Substitutions in a minibinder against NADP-retinol dehydrogenase

The surface of NADP-retinol dehydrogenase covered by this 94-residue minibinder was a largely hydrophobic patch of helices and loops, with exposed backbone groups and scattered charges. All structures and binding outcomes described here were computed, and none was measured in a laboratory.

Target sequence: MSRYLLPASVLGTAVGGAVLLKDYVAGGTCPSKATIPGKTVIVTGANTGIGKQTALELARRGGNVILACRDMEKCEAAARDIRGETLNHRVSARHLDLASLKSVREFAAKVIEEEERVDILINNAAVMRCPYWTTEDGFEMQLGVNYLGHFLLTNLLLDKLKASVPGRVVNLSSLAHVAGHVDLEDLNWQRRKYDTKAAYCQSKLALVLFTKELSRRLRGSGVTVNALHPGVARTELGRHTGMHRSTFSSFTLGPIFWLLVKSPQLAAQPSTYLAVAEELEGVSGKYFDGFKEKAPAPEAEDEELAQRLWAESARLVGLDMSHGSPVRGQSLSRSPLEQV

Starting binder: RRRRYSADELEFIARFRRGVELKDPKAVYRGSFDFFDYLLKKYGAPDGSVDALSAADLLELFEEFMEVARAIGVSREEAISMFLVNLALTQSPR

Computed backbone of the complex, before any changes:
């Protein structure tokens, strides 16, 4: 090794990282140029990041876009930004707190009452790496927001989607689902030590299982359901203020780090593709890595597990599945007098 | 450059390797979580948060992770994906 060992070692690693990025960076812009005039789109978690950019792309393509967000001030600001950038006046913000089944039911009821159609539902919202917190309904927070809230929302809107055919549901999962395990005996982490990473991975695996089971239940309806991994977006890493201030703000690492992750605009392109691409009509129950269909984790292919997860999810959110209809909304909560 | 591995580190590497040998993607990713957490402690982030690392230490962690992943037969593309998943999952919560 030369007298440049330390600087050369750092530069060699950085160059190696850049070369590996060339092999890692997948896709580009959405290969479909399809427009969606007159179609109604709902995007959850659309006030920032991938969700906001997905809403922007679909508004640019002529959609009537509903941003469904918890923070209405940020949601309205995002809707204004999108209207200004696209000159599409049919971009609106509506309150949705996926950590609240009541909020999900109120949102769905308003959409059913006020919207003529719902053509595209993009289940984008997620939380990551939260401590052990529970929702107001007693769910572990990552499972509640990432999966159960979307499970209920999708089921409540299913009749509207079927009436708006061809309808599309897009579920944003993650490559992390590969590490997931669905524990039907303790979905909510009440009887085991909380593992923040495993809880996230479980929630994302649940989304892929849900995608496959819903697709089977929707066979012949004209509504398709697909899941995707959009890539690691800078928006997710940008939420890590500590890293931004200390680790990735250095002159030598900043440019290389930005090359390793997708911009929010690029990370939104796979969601756009699944939502609008004509070649995907009739394609349902699939998992996508970017623009390419890919096999999910083996556990996600387990049809019995998917059926059992559906049944437990329906019980947890108060849906009645007694006749095999996924569109009936029904509370499972009962007064203590009824239980006796 | 040759790395020396403690007995503890070799155990984490062995768990990571075992997933690859069994062709079990879940075991590979879970093994990578445990190995990455060990590397965080090794490079000065004992609380398991990557935010505590200097840029130089993060680069050394990246180089070691990639070297071990290659040595146990993980493709370069998959190793980068795993590294990025681990990076995202070990940042401080908000």

Initially, binder helix 2 laid Y29 and F33 around target A179 and paired D37 with target K197. Helix 3 met target L253, while helix 4 and the tail reached target Y200, V232 and R129. Each variant was made from, and compared with, the best design so far, called the parent.

E9I with K26R left predicted binding unchanged. Binder position 9, in helix 1, had no steady target contact. In helix 2, R26 kept lysine's salt bridge to target E299 and added a hydrogen bond to target H181, while the tail lost one to target R129. The parent stayed.

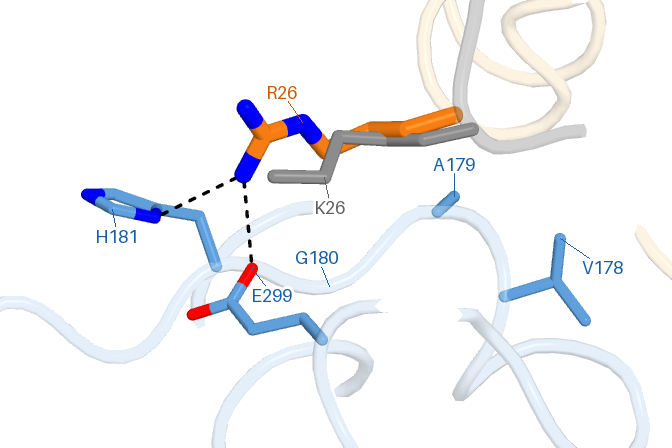
K26R, with the old side chain gray, the new one orange, and target residues including H181 and E299 blue. The close-ups each come from a single predicted structure, whose polar contacts are dashed; the text goes by what most predictions agree on, which may be fewer bonds.

E60Y with R76F was predicted to be harmless, but was not kept. Position 60 in helix 3 made no stable contact. In helix 4, R76 had rested on target L20, whereas phenylalanine only grazed target G16. The binder shifted, rearranging its hydrogen bonding to target R129.

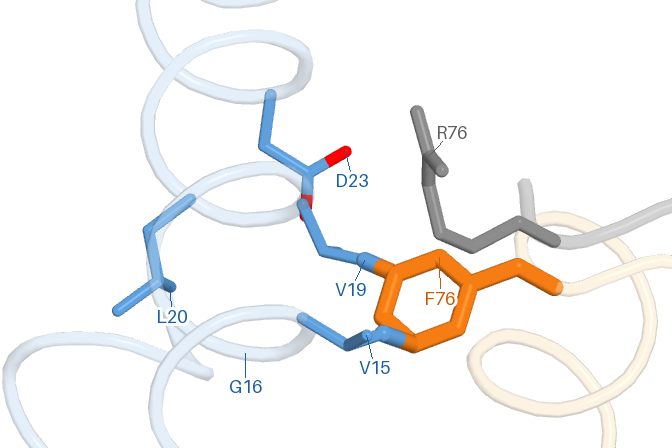
R76F near target G16 and L20.

F33Y with D51I gave a far poorer predicted binder. F33 in helix 2 had sat against target A179 and C201, and loop residue D51 had brushed target H240. The variant could not be placed reliably. Burying a tyrosine hydroxyl may have been costly, but neither substitution was tested alone.

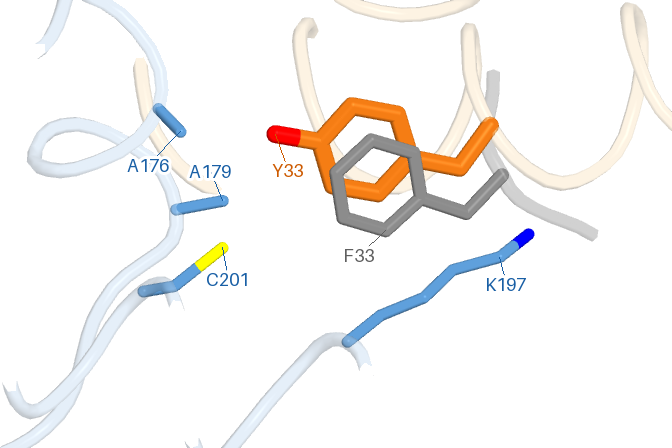
F33Y with target A179, K197 and C201.

A55D improved predicted binding and was carried forward. In helix 3, aspartate retained alanine's contact with target L253 and reached target S249, and the shifted pose brought binder F33 against target K197. A polar side chain may suit this spot beside a serine-bearing loop.

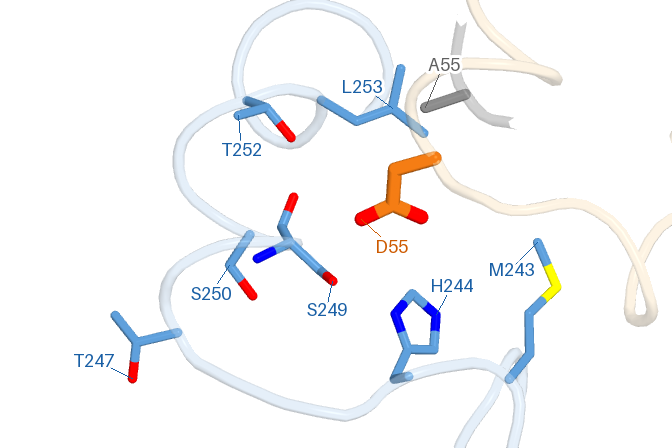
A55D beside target S249 and L253.

With L89W and P93E, the modelled interaction got weaker. In helix 4, tryptophan extended leucine's contacts with target K197 and Y200 to M128, R129 and T196, and E93 in the tail formed a salt bridge with target R129. However, the binder moved, drawing D55 off target S249 and placing E77 near the like-charged target D289, which may have outweighed those gains.

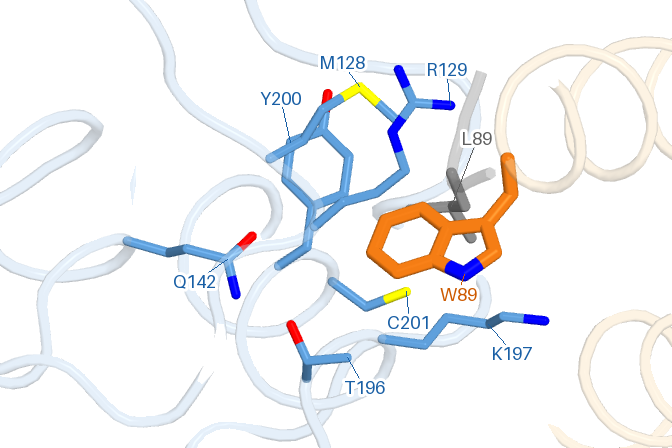
L89W among target M128, R129, K197 and Y200.

A88M alone made no appreciable difference to predicted binding and was set aside. This helix 4 position exchanged target V232 for M128 and Y200. The pose shifted and binder R30, D55 and F62 lost contacts, perhaps offsetting methionine's longer reach.

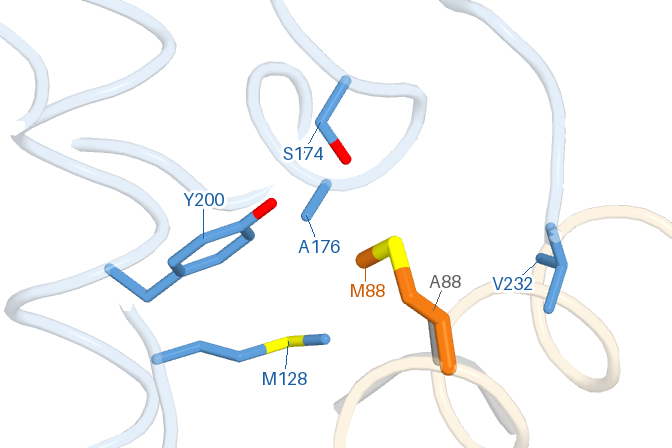
A88M with target M128, Y200 and V232.

Y29F with the reversion D55A was predicted to bind about as well as the parent, which remained in place. F29 still covered target V178 and A179 and added L175, suggesting that the hydroxyl was dispensable. A55 touched target T252 and L253. Y29F may have compensated for losing the aspartate, but their effects were not separated.

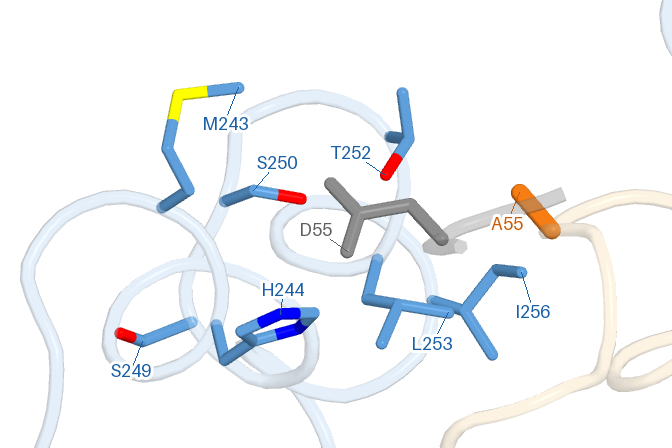
D55A near target S249, T252 and L253.

Pairing K26R with A52D left predicted binding unchanged, and neither was retained. R26 again hydrogen-bonded to target H181, while loop position 52 had no lasting contact before or after. In the altered pose, binder D55 left target S249 and L253, possibly cancelling any gain.

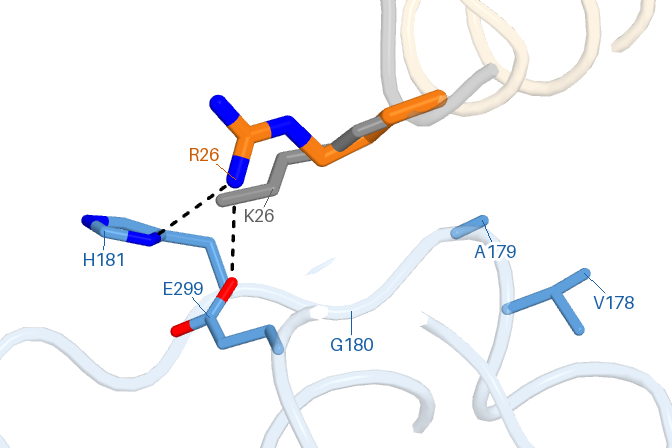
K26R beside target A179, H181 and E299.

K26R with A88M made the modelled interaction stronger and became the parent. R26 added its bond to target H181. M88 now reached target M128 and Y200 without giving up V232, and made a backbone hydrogen bond to target R129. Neither substitution had helped in earlier variants, so the benefit seemed to depend on the combination.

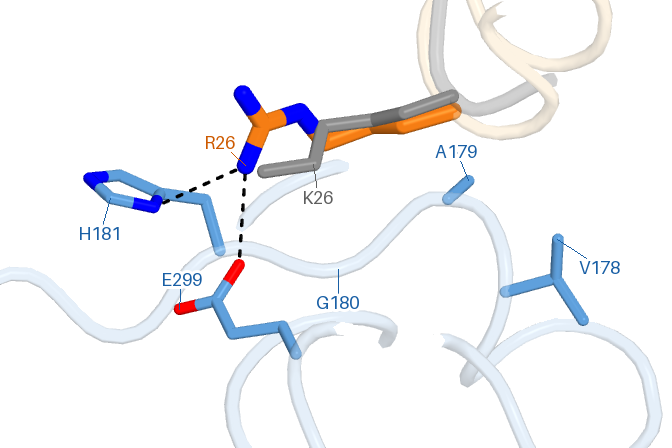
K26R with target G180, H181 and E299.

R26S was predicted to be helpful and was adopted. Serine gave up the links to target H181 and E299 and hydrogen-bonded to the backbone of target V178. Binder P25 settled against target P298, and R30 gained a bond to the backbone of target G180. The smaller residue probably let helix 2 seat more closely.

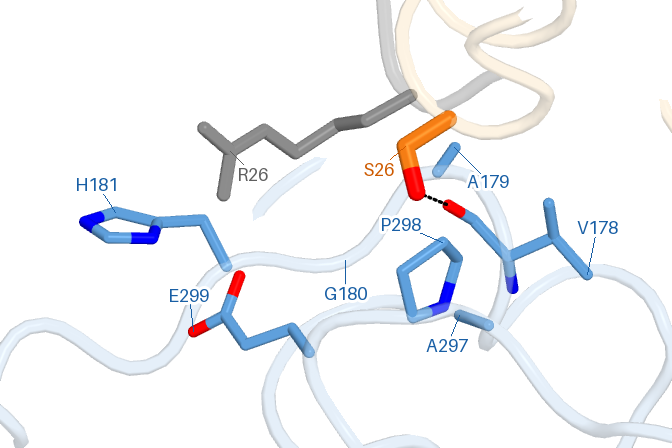
R26S near target V178, G180 and P298.

Predicted binding was unchanged by L59A, so the parent stood. Shortening this helix 3 residue removed its contact with target L253, leaving only glancing contact with target T247 and F248. In apparent compensation, binder D51 and L53 made backbone hydrogen bonds to target R239, and L58 met target M243.

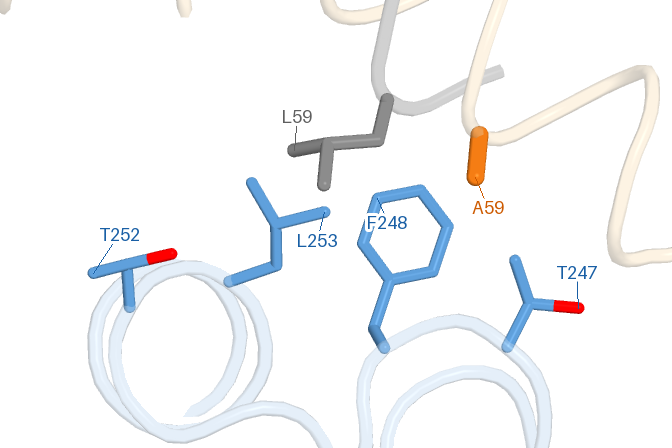
L59A with target T247, F248 and L253.

D55V greatly reduced predicted binding. Valine lay against target T252 instead of L253, the binder shifted, and its M88 and Q91 lost interactions with target R129, although other backbone bonds formed. A branched, nonpolar residue may fit this part of helix 3 less well than aspartate or the small alanine.

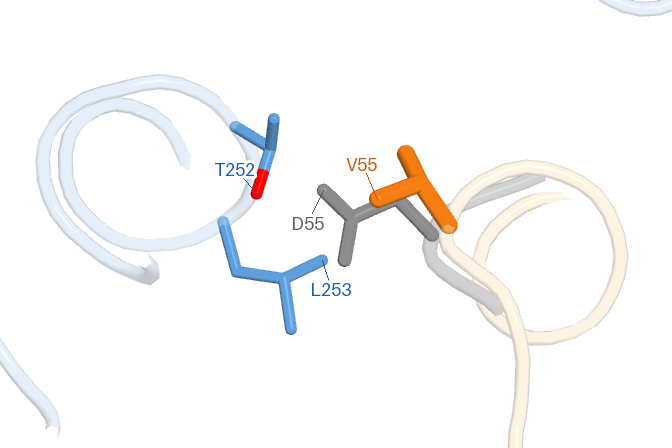
D55V near target T252 and L253, with the old binder laid onto the new pose.

The variant with R30Q and T90N was predicted to bind far worse. In helix 2, Q30 kept the bond to the backbone of target A179 but lost that to G180. In helix 4, N90 hydrogen-bonded to target K197, which threonine had hardly reached. The pose changed, parting binder L87 from target L237 and Q91 from target R129. Either substitution could have been responsible.

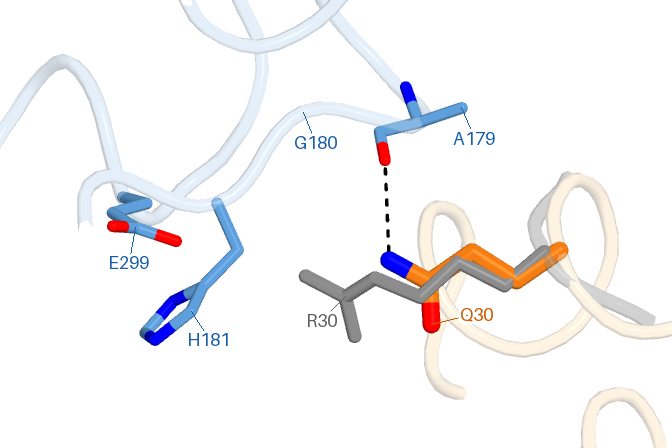
R30Q beside target A179 and G180.

Y29E with L53I was predicted to be harmful. E29 gained a salt bridge to target K294, but approached the acidic target D289 and lost tyrosine's contact with target A179. Binder S26 and R30 also lost bonds to the target backbone. Loop residue 53 only skimmed the target in either form, so disruption of helix 2 seemed the likelier, though unproven, cause.

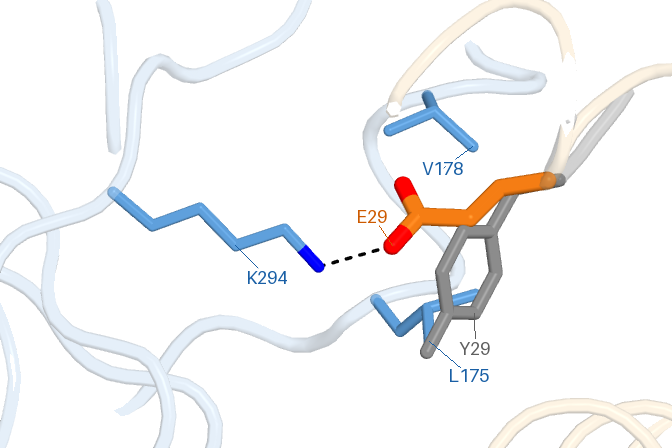
Y29E near target L175, V178 and K294, with the old binder laid onto the new pose.

V85L was predicted to be neutral and was not taken forward. Both side chains touched target L175 and A176 from helix 4, suggesting room for a slightly larger hydrophobic residue but no reward for it.

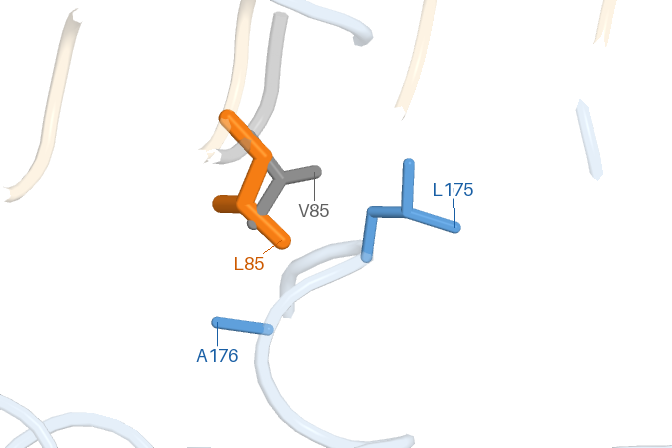
V85L against target L175 and A176.

L59A with S81R produced a better predicted binder and was kept. In helix 4, serine had scarcely reached target L175. Arginine lay against it and formed a salt bridge with target D289, despite the nearby positive charge of target K294. The pose shifted, A59 met target T247, and the contacts with target R239 and M243 reappeared. Since L59A alone had been neutral in this parent, the gain pointed to S81R, at least alongside A59.

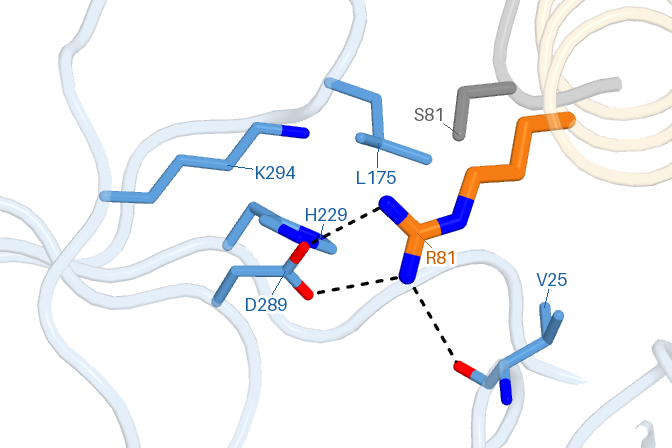
S81R among target L175, D289 and K294.

The best design overall carried K26S, A55D, L59A, S81R and A88M. It was predicted to bind far better than the start, with a confidently modelled interface. D55 had no steady target contact in this model, so the contacts did not fully explain that position's importance.

Final binder: RRRRYSADELEFIARFRRGVELKDPSAVYRGSFDFFDYLLKKYGAPDGSVDALSDADLAELFEEFMEVARAIGVSREEAIRMFLVNLMLTQSPR

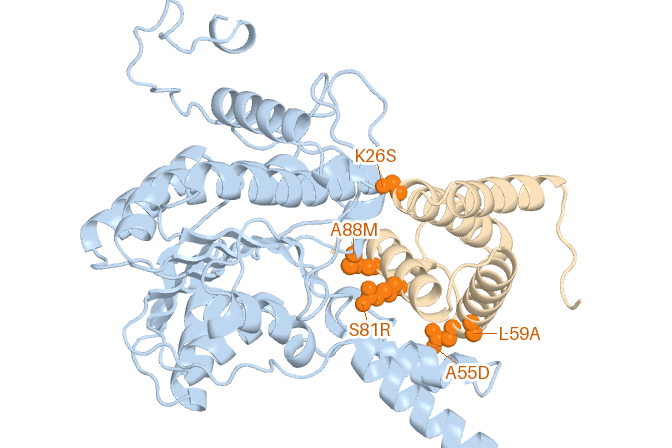
The final complex, with the target pale blue, the binder pale orange, and side chains differing from the start as orange spheres.

The predictions favored an interface carried mainly by binder helices 2 and 4. Along target V178 to G180, helix 2 did best with a small hydrogen-bonding residue at 26, aromatic rings at 29 and 33, and arginine at 30, while D37 paired with target K197. Helix 4 supplied hydrophobic side chains at 80, 83, 84, 85, 87 and 89, methionine at 88 against target M128 and V232, and arginine at 81 facing target D289. In helix 3, aspartate was favored at 55 and alanine tolerated at 59. The predictions argued against valine at 55 and against the pairs F33Y/D51I, R30Q/T90N, Y29E/L53I and L89W/P93E. Added bulk or a new salt bridge tended to pay off only when the surrounding contacts survived.